The binder covered a stretch of β-sheet on LolB, an outer-membrane lipoprotein from Pseudomonadota, along with adjoining loops and a short piece of helix. This surface offered greasy side chains, polar ones and exposed backbone.

Target sequence: MTQLPRIGAGVALAGALLLAGCAQPALRPTDAAAQFYRGRLALQVEGQQSQSFSASFELQGNAREGELSLSAPIGGTVAQLAWNDKSATLRQGGQTREFHSLDELAAQATGTPLPIAALFDWLRGVNTPAPGWEVDLSQLAEGRLRARRSDPPPAADLRVALER

Starting binder: MSAEELLEEFQSLYDEIMEMAAAGVENEEELRKVEEAFERLVEAYDRIEEKGMSSPPLILFMQKENAKDILEELRRRLQ

Structure prediction before any mutation:
Amino acid sequence: MTQLPRIGAGVALAGALLLAGCAQPALRPTDAAAQFYRGRLALQVEGQQSQSFSASFELQGNAREGELSLSAPIGGTVAQLAWNDKSATLRQGGQTREFHSLDELAAQATGTPLPIAALFDWLRGVNTPAPGWEVDLSQLAEGRLRARRSDPPPAADLRVALER
Amino acid sequence: MSAEELLEEFQSLYDEIMEMAAAGVENEEELRKVEEAFERLVEAYDRIEEKGMSSPPLILFMQKENAKDILEELRRRLQ
């Protein structure tokens, strides 16, 4: 590997801007590198009645802007979450609902606060604290992750198995 | 019927479907029982949505979709 082609090309153009002192302002920080994960997830939430489901998923983006697609085994996407800095949306069953944030969406849609921002970190092997959550990253090299929350109620158990 | 009563009915039907599938479905009579429970599950889901809960929880929607997939698998196995 002699050089990264994209970096090399960018440096050549930046070289043409020598001594300008004004790089083009970055309207968005260099977090534009979206992460992408796919696999299966299972969520269990302990309300008055225990509720659980599993789905195939595709997760893309980062905590500030991204998309989570959930699929039933037979067909394609049956539910889609999308978010940015201003709002979040849930599309399911041909209906779209808007929320003020991803955290609000997750809490209202599942009955428990899911820490989606922390999930991005956990999936890349960073044990970012999320209040009330305990994550087990010991099996992440095998593509498995488990997170549990016991406080505040309702308790929740999230399991992820990454596809390779 | 209140939204709470509909939710209890939904969960009971979901549990019934899961129990029948786990016990094994070996003939068309047993399959019809799962089909009937699923039809009632969908009806309960639709009525919960009509009762104006701000939205049906995602978890209920995903449970309904998982039950649908189980039924389709059972149908395939008995053909």

The binder's third helix made most of the contacts, lying against target Phe53, Leu70, Val78 and Ala109. Each variant carried a few binder swaps and was compared with the baseline, the best design up to that point. All structures and effects were computed rather than measured, with outcomes reflecting how a model rated the predicted interface.

## Variant 1

Gln11 to Leu in the first helix, with Met62 to Phe and Asn66 to Gly in the third, scored far below the starting design. No reliable pose emerged. Gln11 had touched target Gln51, Met62 had nestled among target Phe53, Leu70 and Val78, and Asn66 had hydrogen-bonded to the target's Ser54 backbone. A rigid ring may have fitted worse than methionine, and glycine had no side chain to make that bond.

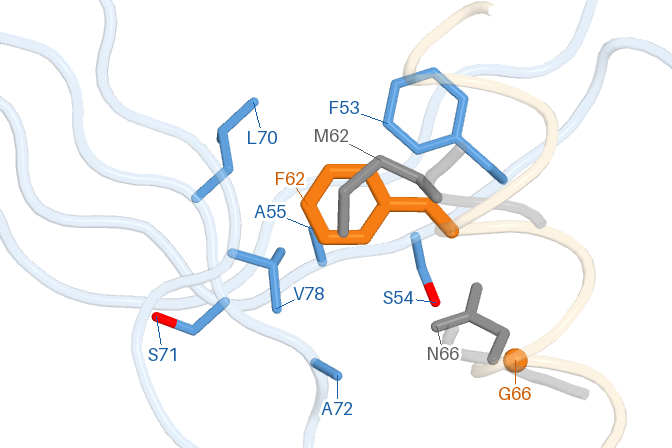
Met62 to Phe and Asn66 to Gly near target Phe53, Ser54, Leu70 and Val78, with old side chains gray, new ones orange and target residues blue. The close-ups each come from a single predicted structure, whose polar contacts are dashed; the text goes by what most predictions agree on, which may be fewer bonds.

## Variant 2

With Ser55 to His in the loop, and Phe61 to His and Glu65 to Tyr in the third helix, the design was predicted to bind more tightly. Phe61 had only packed against target Val78, Gln92 and Gly93; histidine kept Gln92 and hydrogen-bonded to the Val78 backbone. Tyr65 covered target Ala72 as well as Val78, plausibly suiting that nonpolar patch better than glutamate. His55 gave up serine's contact with target Arg97, while binder Pro57 gained a backbone hydrogen bond to target Gln92. All three swaps entered the baseline.

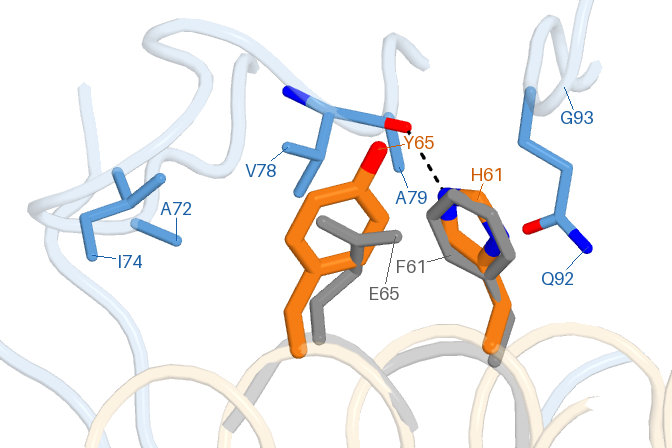
Phe61 to His and Glu65 to Tyr beside target Ala72, Val78 and Gln92.

## Variant 3

Pro56 to Thr and Pro57 to His, where the loop entered the third helix, gave much weaker predicted binding. Pro56 had rested on target Thr110 and Gly111, and Pro57 on target Arg97 and Ala109. Their replacements only grazed the surface, and the bond to target Gln92 disappeared. The stiff prolines had probably held this corner in shape.

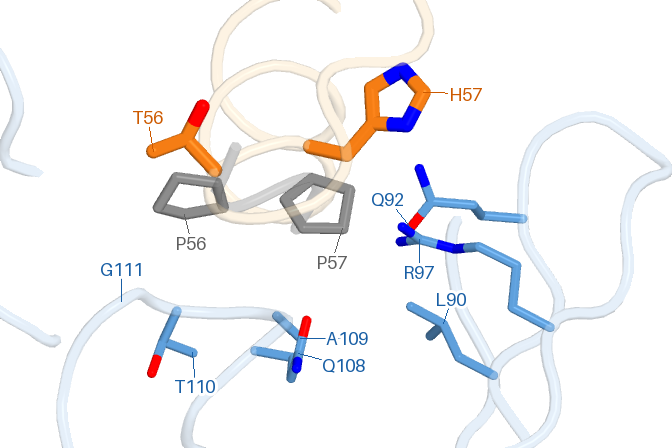
Pro56 to Thr and Pro57 to His near target Gln92, Arg97, Ala109 and Thr110.

## Variant 4

His61 to Phe and Asp69 to Ser, both in the third helix, scored well below the baseline. Phenylalanine recovered its earlier packing but could not hydrogen-bond to the target's Val78 backbone, a plausible cost. Position 69 also moved from target Pro73 to Ile74, and binder Asn66 lost touch with target Phe53.

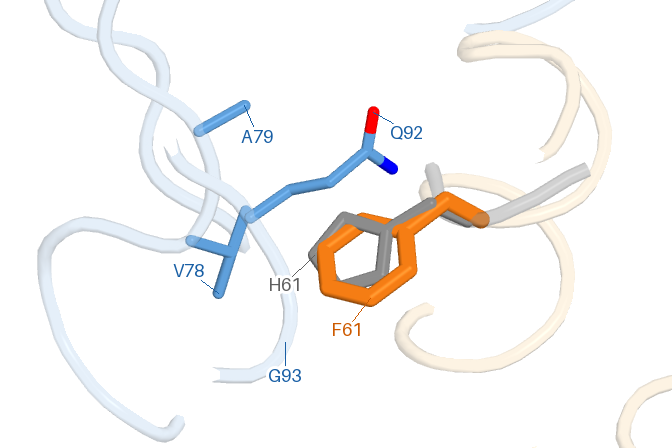
His61 to Phe beside target Val78, Gln92 and Gly93.

## Variant 5

The design with His55 to Arg and Asn66 to Gln was predicted to bind far more weakly, and its placement was uncertain. His55 had lacked a steady partner, whereas Asn66 had engaged target Phe53 and the Ser54 backbone. Glutamine's extra carbon may have spoiled that fit.

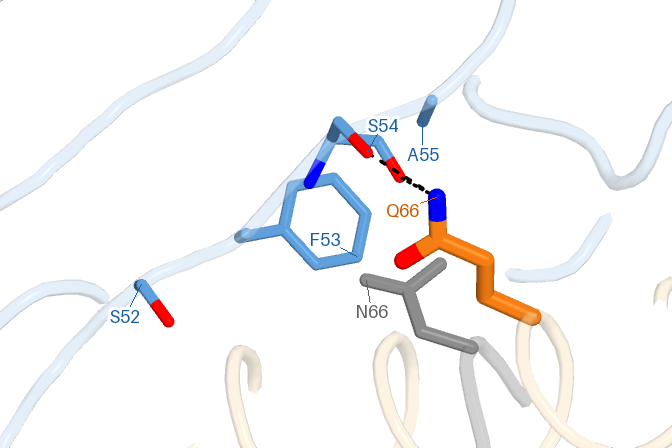
Asn66 to Gln near target Ser52, Phe53 and Ser54.

## Variant 6

Pairing Pro56 to Val with Asn66 to Gln scored below the baseline. Val56 left target Thr110 and Gly111 and took over binder Pro57's backbone bond to target Gln92, suggesting that the loop had shifted. Gln66 merely brushed the strand where asparagine had hydrogen-bonded.

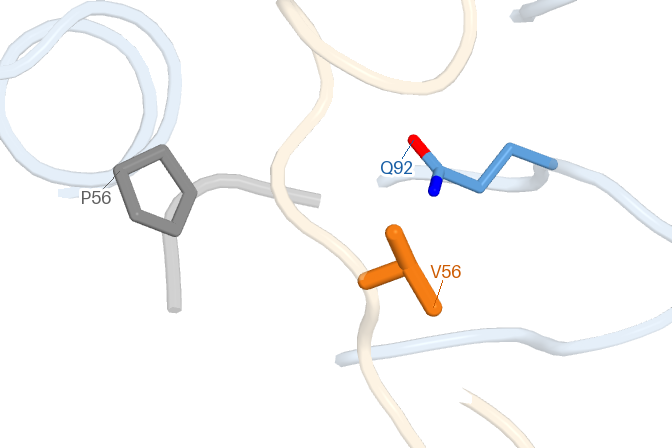
Pro56 to Val near target Gln92, with the old binder laid onto the new pose.

## Variant 7

Leu7 to Asn in the first helix and Leu74 to Gly in the third scored above the baseline. Neither leucine had held a steady contact; Asn7 just skimmed target Gln49, and Gly74 stayed clear. Binder Gln11, however, gained packing and a hydrogen bond with target Gln51, so the benefit may have been indirect. Both swaps were carried forward.

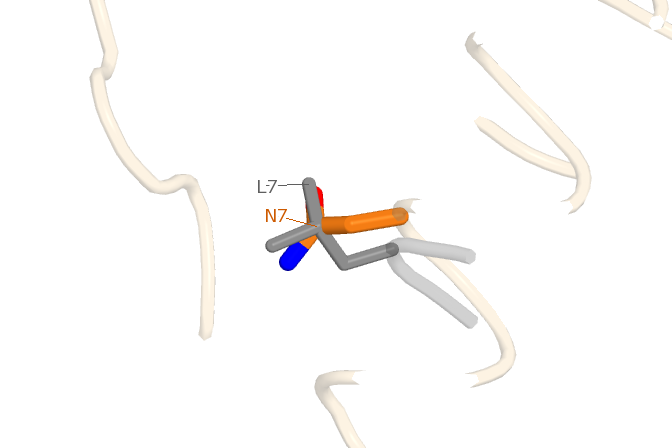
Leu7 to Asn, with no target residue close enough to be drawn.

## Variant 8

Weaker binding was predicted for Ala37 to Val, His61 to Phe and Asp69 to Tyr. Position 37, in the second helix, remained out of contact, and Tyr69 added target Ile74 to aspartate's contact with Pro73. Phe61 again forfeited the bond to the target's Val78 backbone, strengthening the inference that this spot preferred a polar ring.

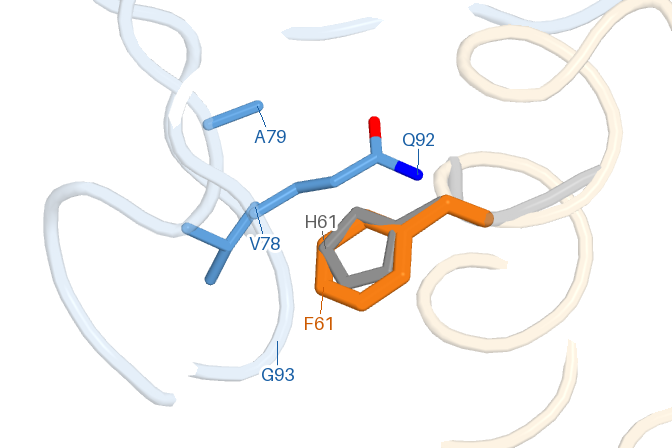
His61 to Phe against target Val78, Gln92 and Gly93.

## Variant 9

Leu58 to Phe with Asp69 to Asn, both in the third helix, scored far below the baseline. Leu58 had sat against target Leu70 and Ala109, bonding backbone to backbone with the latter, and Asp69 had touched target Pro73. The ring may have been too bulky, though no trustworthy pose was available to check this.

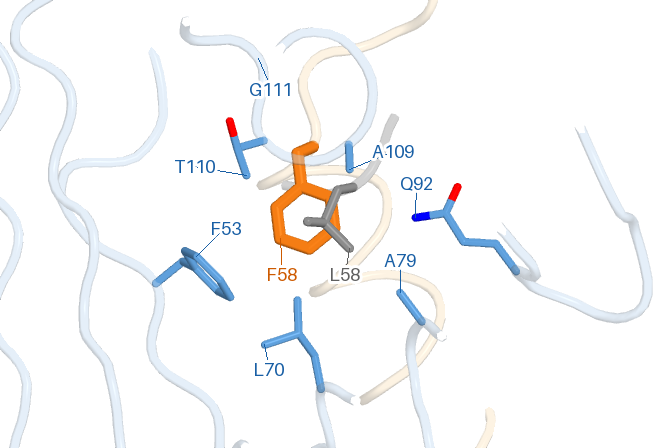
Leu58 to Phe near target Phe53, Leu70 and Ala109.

## Variant 10

Tyr14 to Phe and Met20 to Leu in the first helix, plus Glu72 to Leu in the third, were predicted to make the design bind more tightly. Position 14 still only grazed the target, and position 20 had no steady partner. Leu72 met target Ile74 as glutamate had, perhaps offering a better hydrophobic match, although the contacts changed too little to explain the gain. This became the baseline.

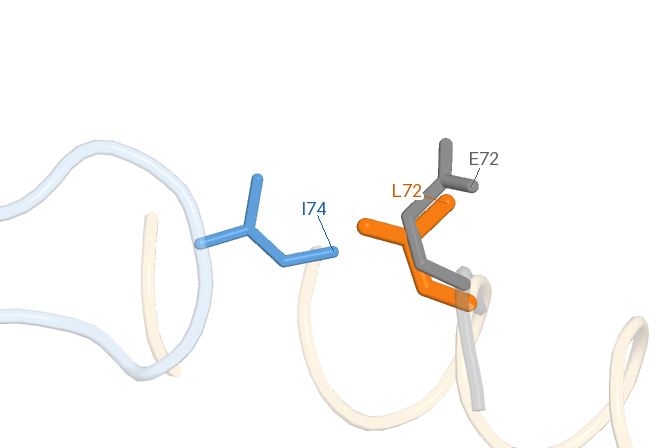
Glu72 to Leu beside target Ile74.

## Variant 11

Combining Asn66 to Gln with Asp69 to Ser sharply weakened predicted binding. Gln66 kept the hydrogen bond to the target's Ser54 backbone but lost the packing on Phe53, while Ser69 touched target Ile74 as well as Pro73. The bond alone apparently did not secure a good fit.

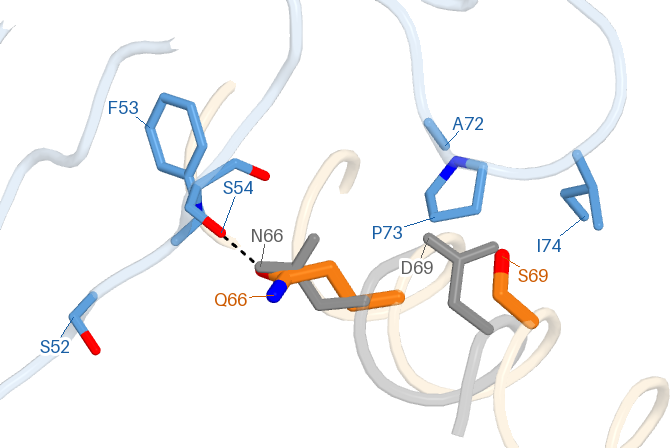
Asn66 to Gln and Asp69 to Ser near target Phe53, Ser54, Pro73 and Ile74.

## Variant 12

Pro56 to Val and Asn66 to Gln, repeated on the newer baseline, scored below it. Val56 abandoned target Gln51, Thr110 and Gly111 and again took the Gln92 bond from binder Pro57. Gln66 reached the target's Ser54 backbone but not Phe53. A new contact between binder His55 and target Arg97 evidently did not compensate.

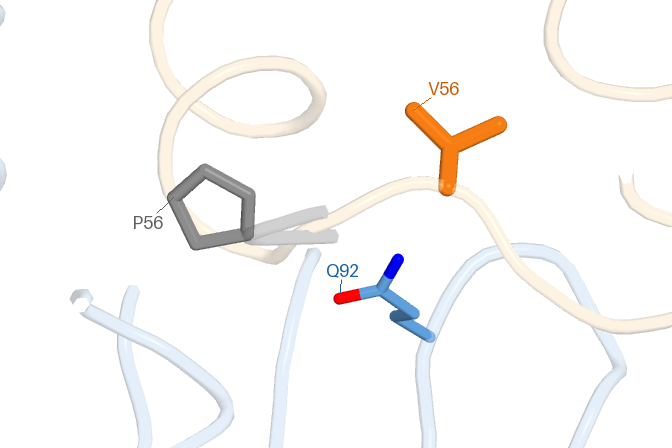
Pro56 to Val beside target Gln92, with the old binder overlaid on the new pose.

## Variant 13

Ala44 to Val, His55 to Arg and Asp69 to Ser scored about level with the baseline, which stayed in place. Neither position 44, in the second helix, nor position 55 had a steady contact before or after, and Ser69 kept aspartate's contact with target Pro73. With Arg55 and Ser69 tolerated here, suspicion for the losses in variants 5 and 11 fell on Gln66.

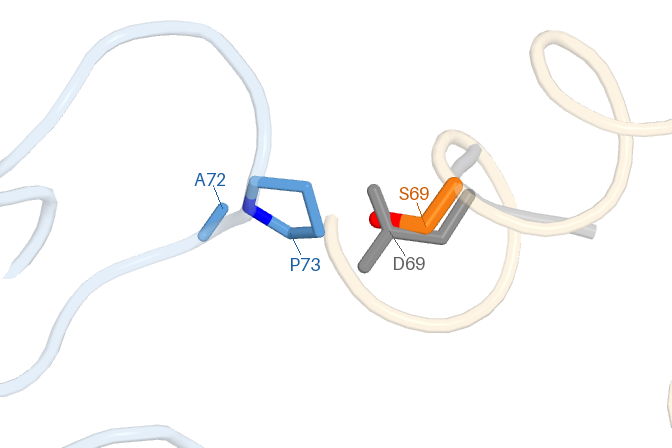
Asp69 to Ser near target Ala72 and Pro73.

## Variant 14

Three swaps in the third helix, Ile59 to Lys, Met62 to Leu and Tyr65 to Phe, scored far below the baseline. Lys59 hydrogen-bonded to target Gln51 and the Ala109 backbone, but lost isoleucine's contact with Val45 and brought a charge beside Phe53. Leu62 no longer reached target Val78, while Phe65 kept tyrosine's partners. The first helix also shifted its contacts toward target Ser50. Poorer hydrophobic packing probably outweighed the new bonds.

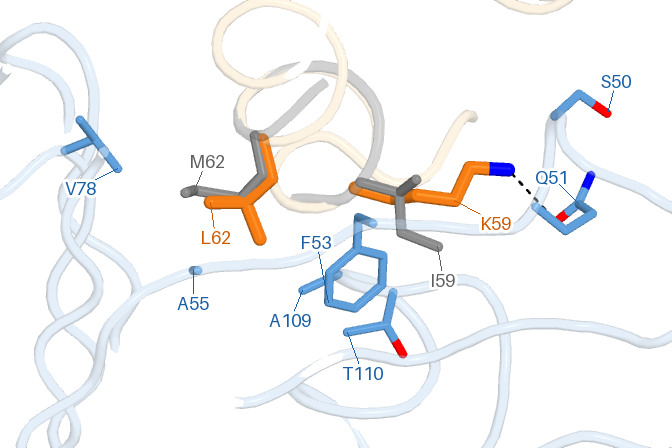
Ile59 to Lys and Met62 to Leu among target Gln51, Phe53, Val78 and Ala109.

## Variant 15

Predicted binding was far weaker with Asn7 to His, Pro57 to Met and Leu58 to Pro, and no dependable pose was found. Asn7 had been peripheral, but Pro57 and Leu58 had made backbone bonds to target Gln92 and Ala109, respectively. Proline at 58, lacking an amide hydrogen, may have broken the latter.

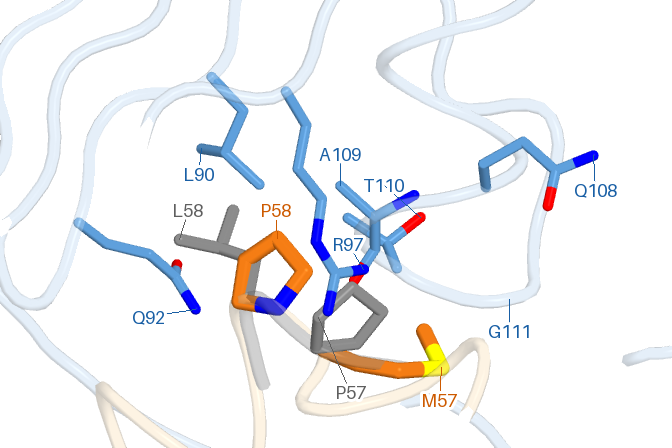
Pro57 to Met and Leu58 to Pro near target Gln92 and Ala109, with the variant laid onto the earlier design's pose.

## Variant 16

His55 to Thr, Asn66 to Leu and Asp69 to Met scored far below the baseline and left the pose unresolved. His55 had lacked a steady contact, and Asp69 had rested on target Pro73. Leucine could not reproduce Asn66's side-chain bond to the target's Ser54 backbone, the likeliest of several possible causes.

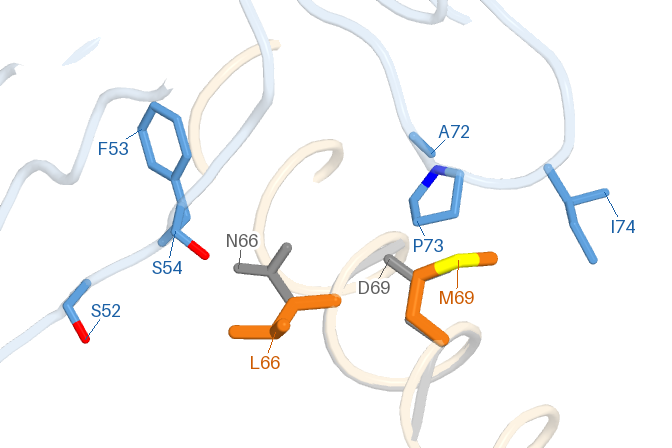
Asn66 to Leu and Asp69 to Met near target Ser54 and Pro73, with the variant overlaid on the earlier design's pose.

## What the predictions favored

The best design was variant 10, which also carried the swaps from variants 2 and 7. It scored far above the start, with a confidently predicted interface.

Final binder: MSAEELNEEFQSLFDEIMELAAAGVENEEELRKVEEAFERLVEAYDRIEEKGMSHPPLILHMQKYNAKDILLEGRRRLQ

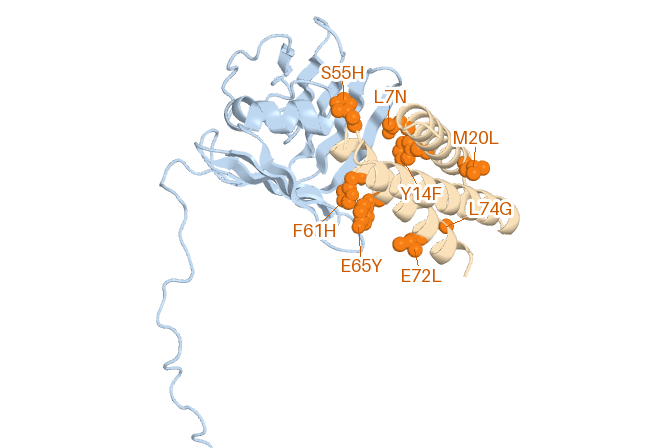
The whole final complex, with the target pale blue, the binder pale orange and side chains that differ from the start as orange spheres.

Because swaps always came in groups, each position's preference remained an inference. The predictions favored a nonpolar center of binder Leu58, Ile59 and Met62 over target Val45, Phe53, Leu70, Val78 and Ala109, with Pro56 and Pro57 shaping the approach. Around it, they favored polar side chains that reached the target's backbone: His61 to Val78, Asn66 to Ser54 and the untested Gln63 to Ser52. At the edges, the best design placed an aromatic Tyr65 over target Ala72 and Val78, a hydrophobic Leu72 on target Ile74 and a polar Gln11 at target Gln51. Binder positions 55 and 69 appeared more forgiving.

The predictions argued against replacing the prolines, adding rings or charge to the nonpolar center, and putting phenylalanine at 61. They also argued against changing Asn66, since every variant that did so scored lower, even with the closely related glutamine.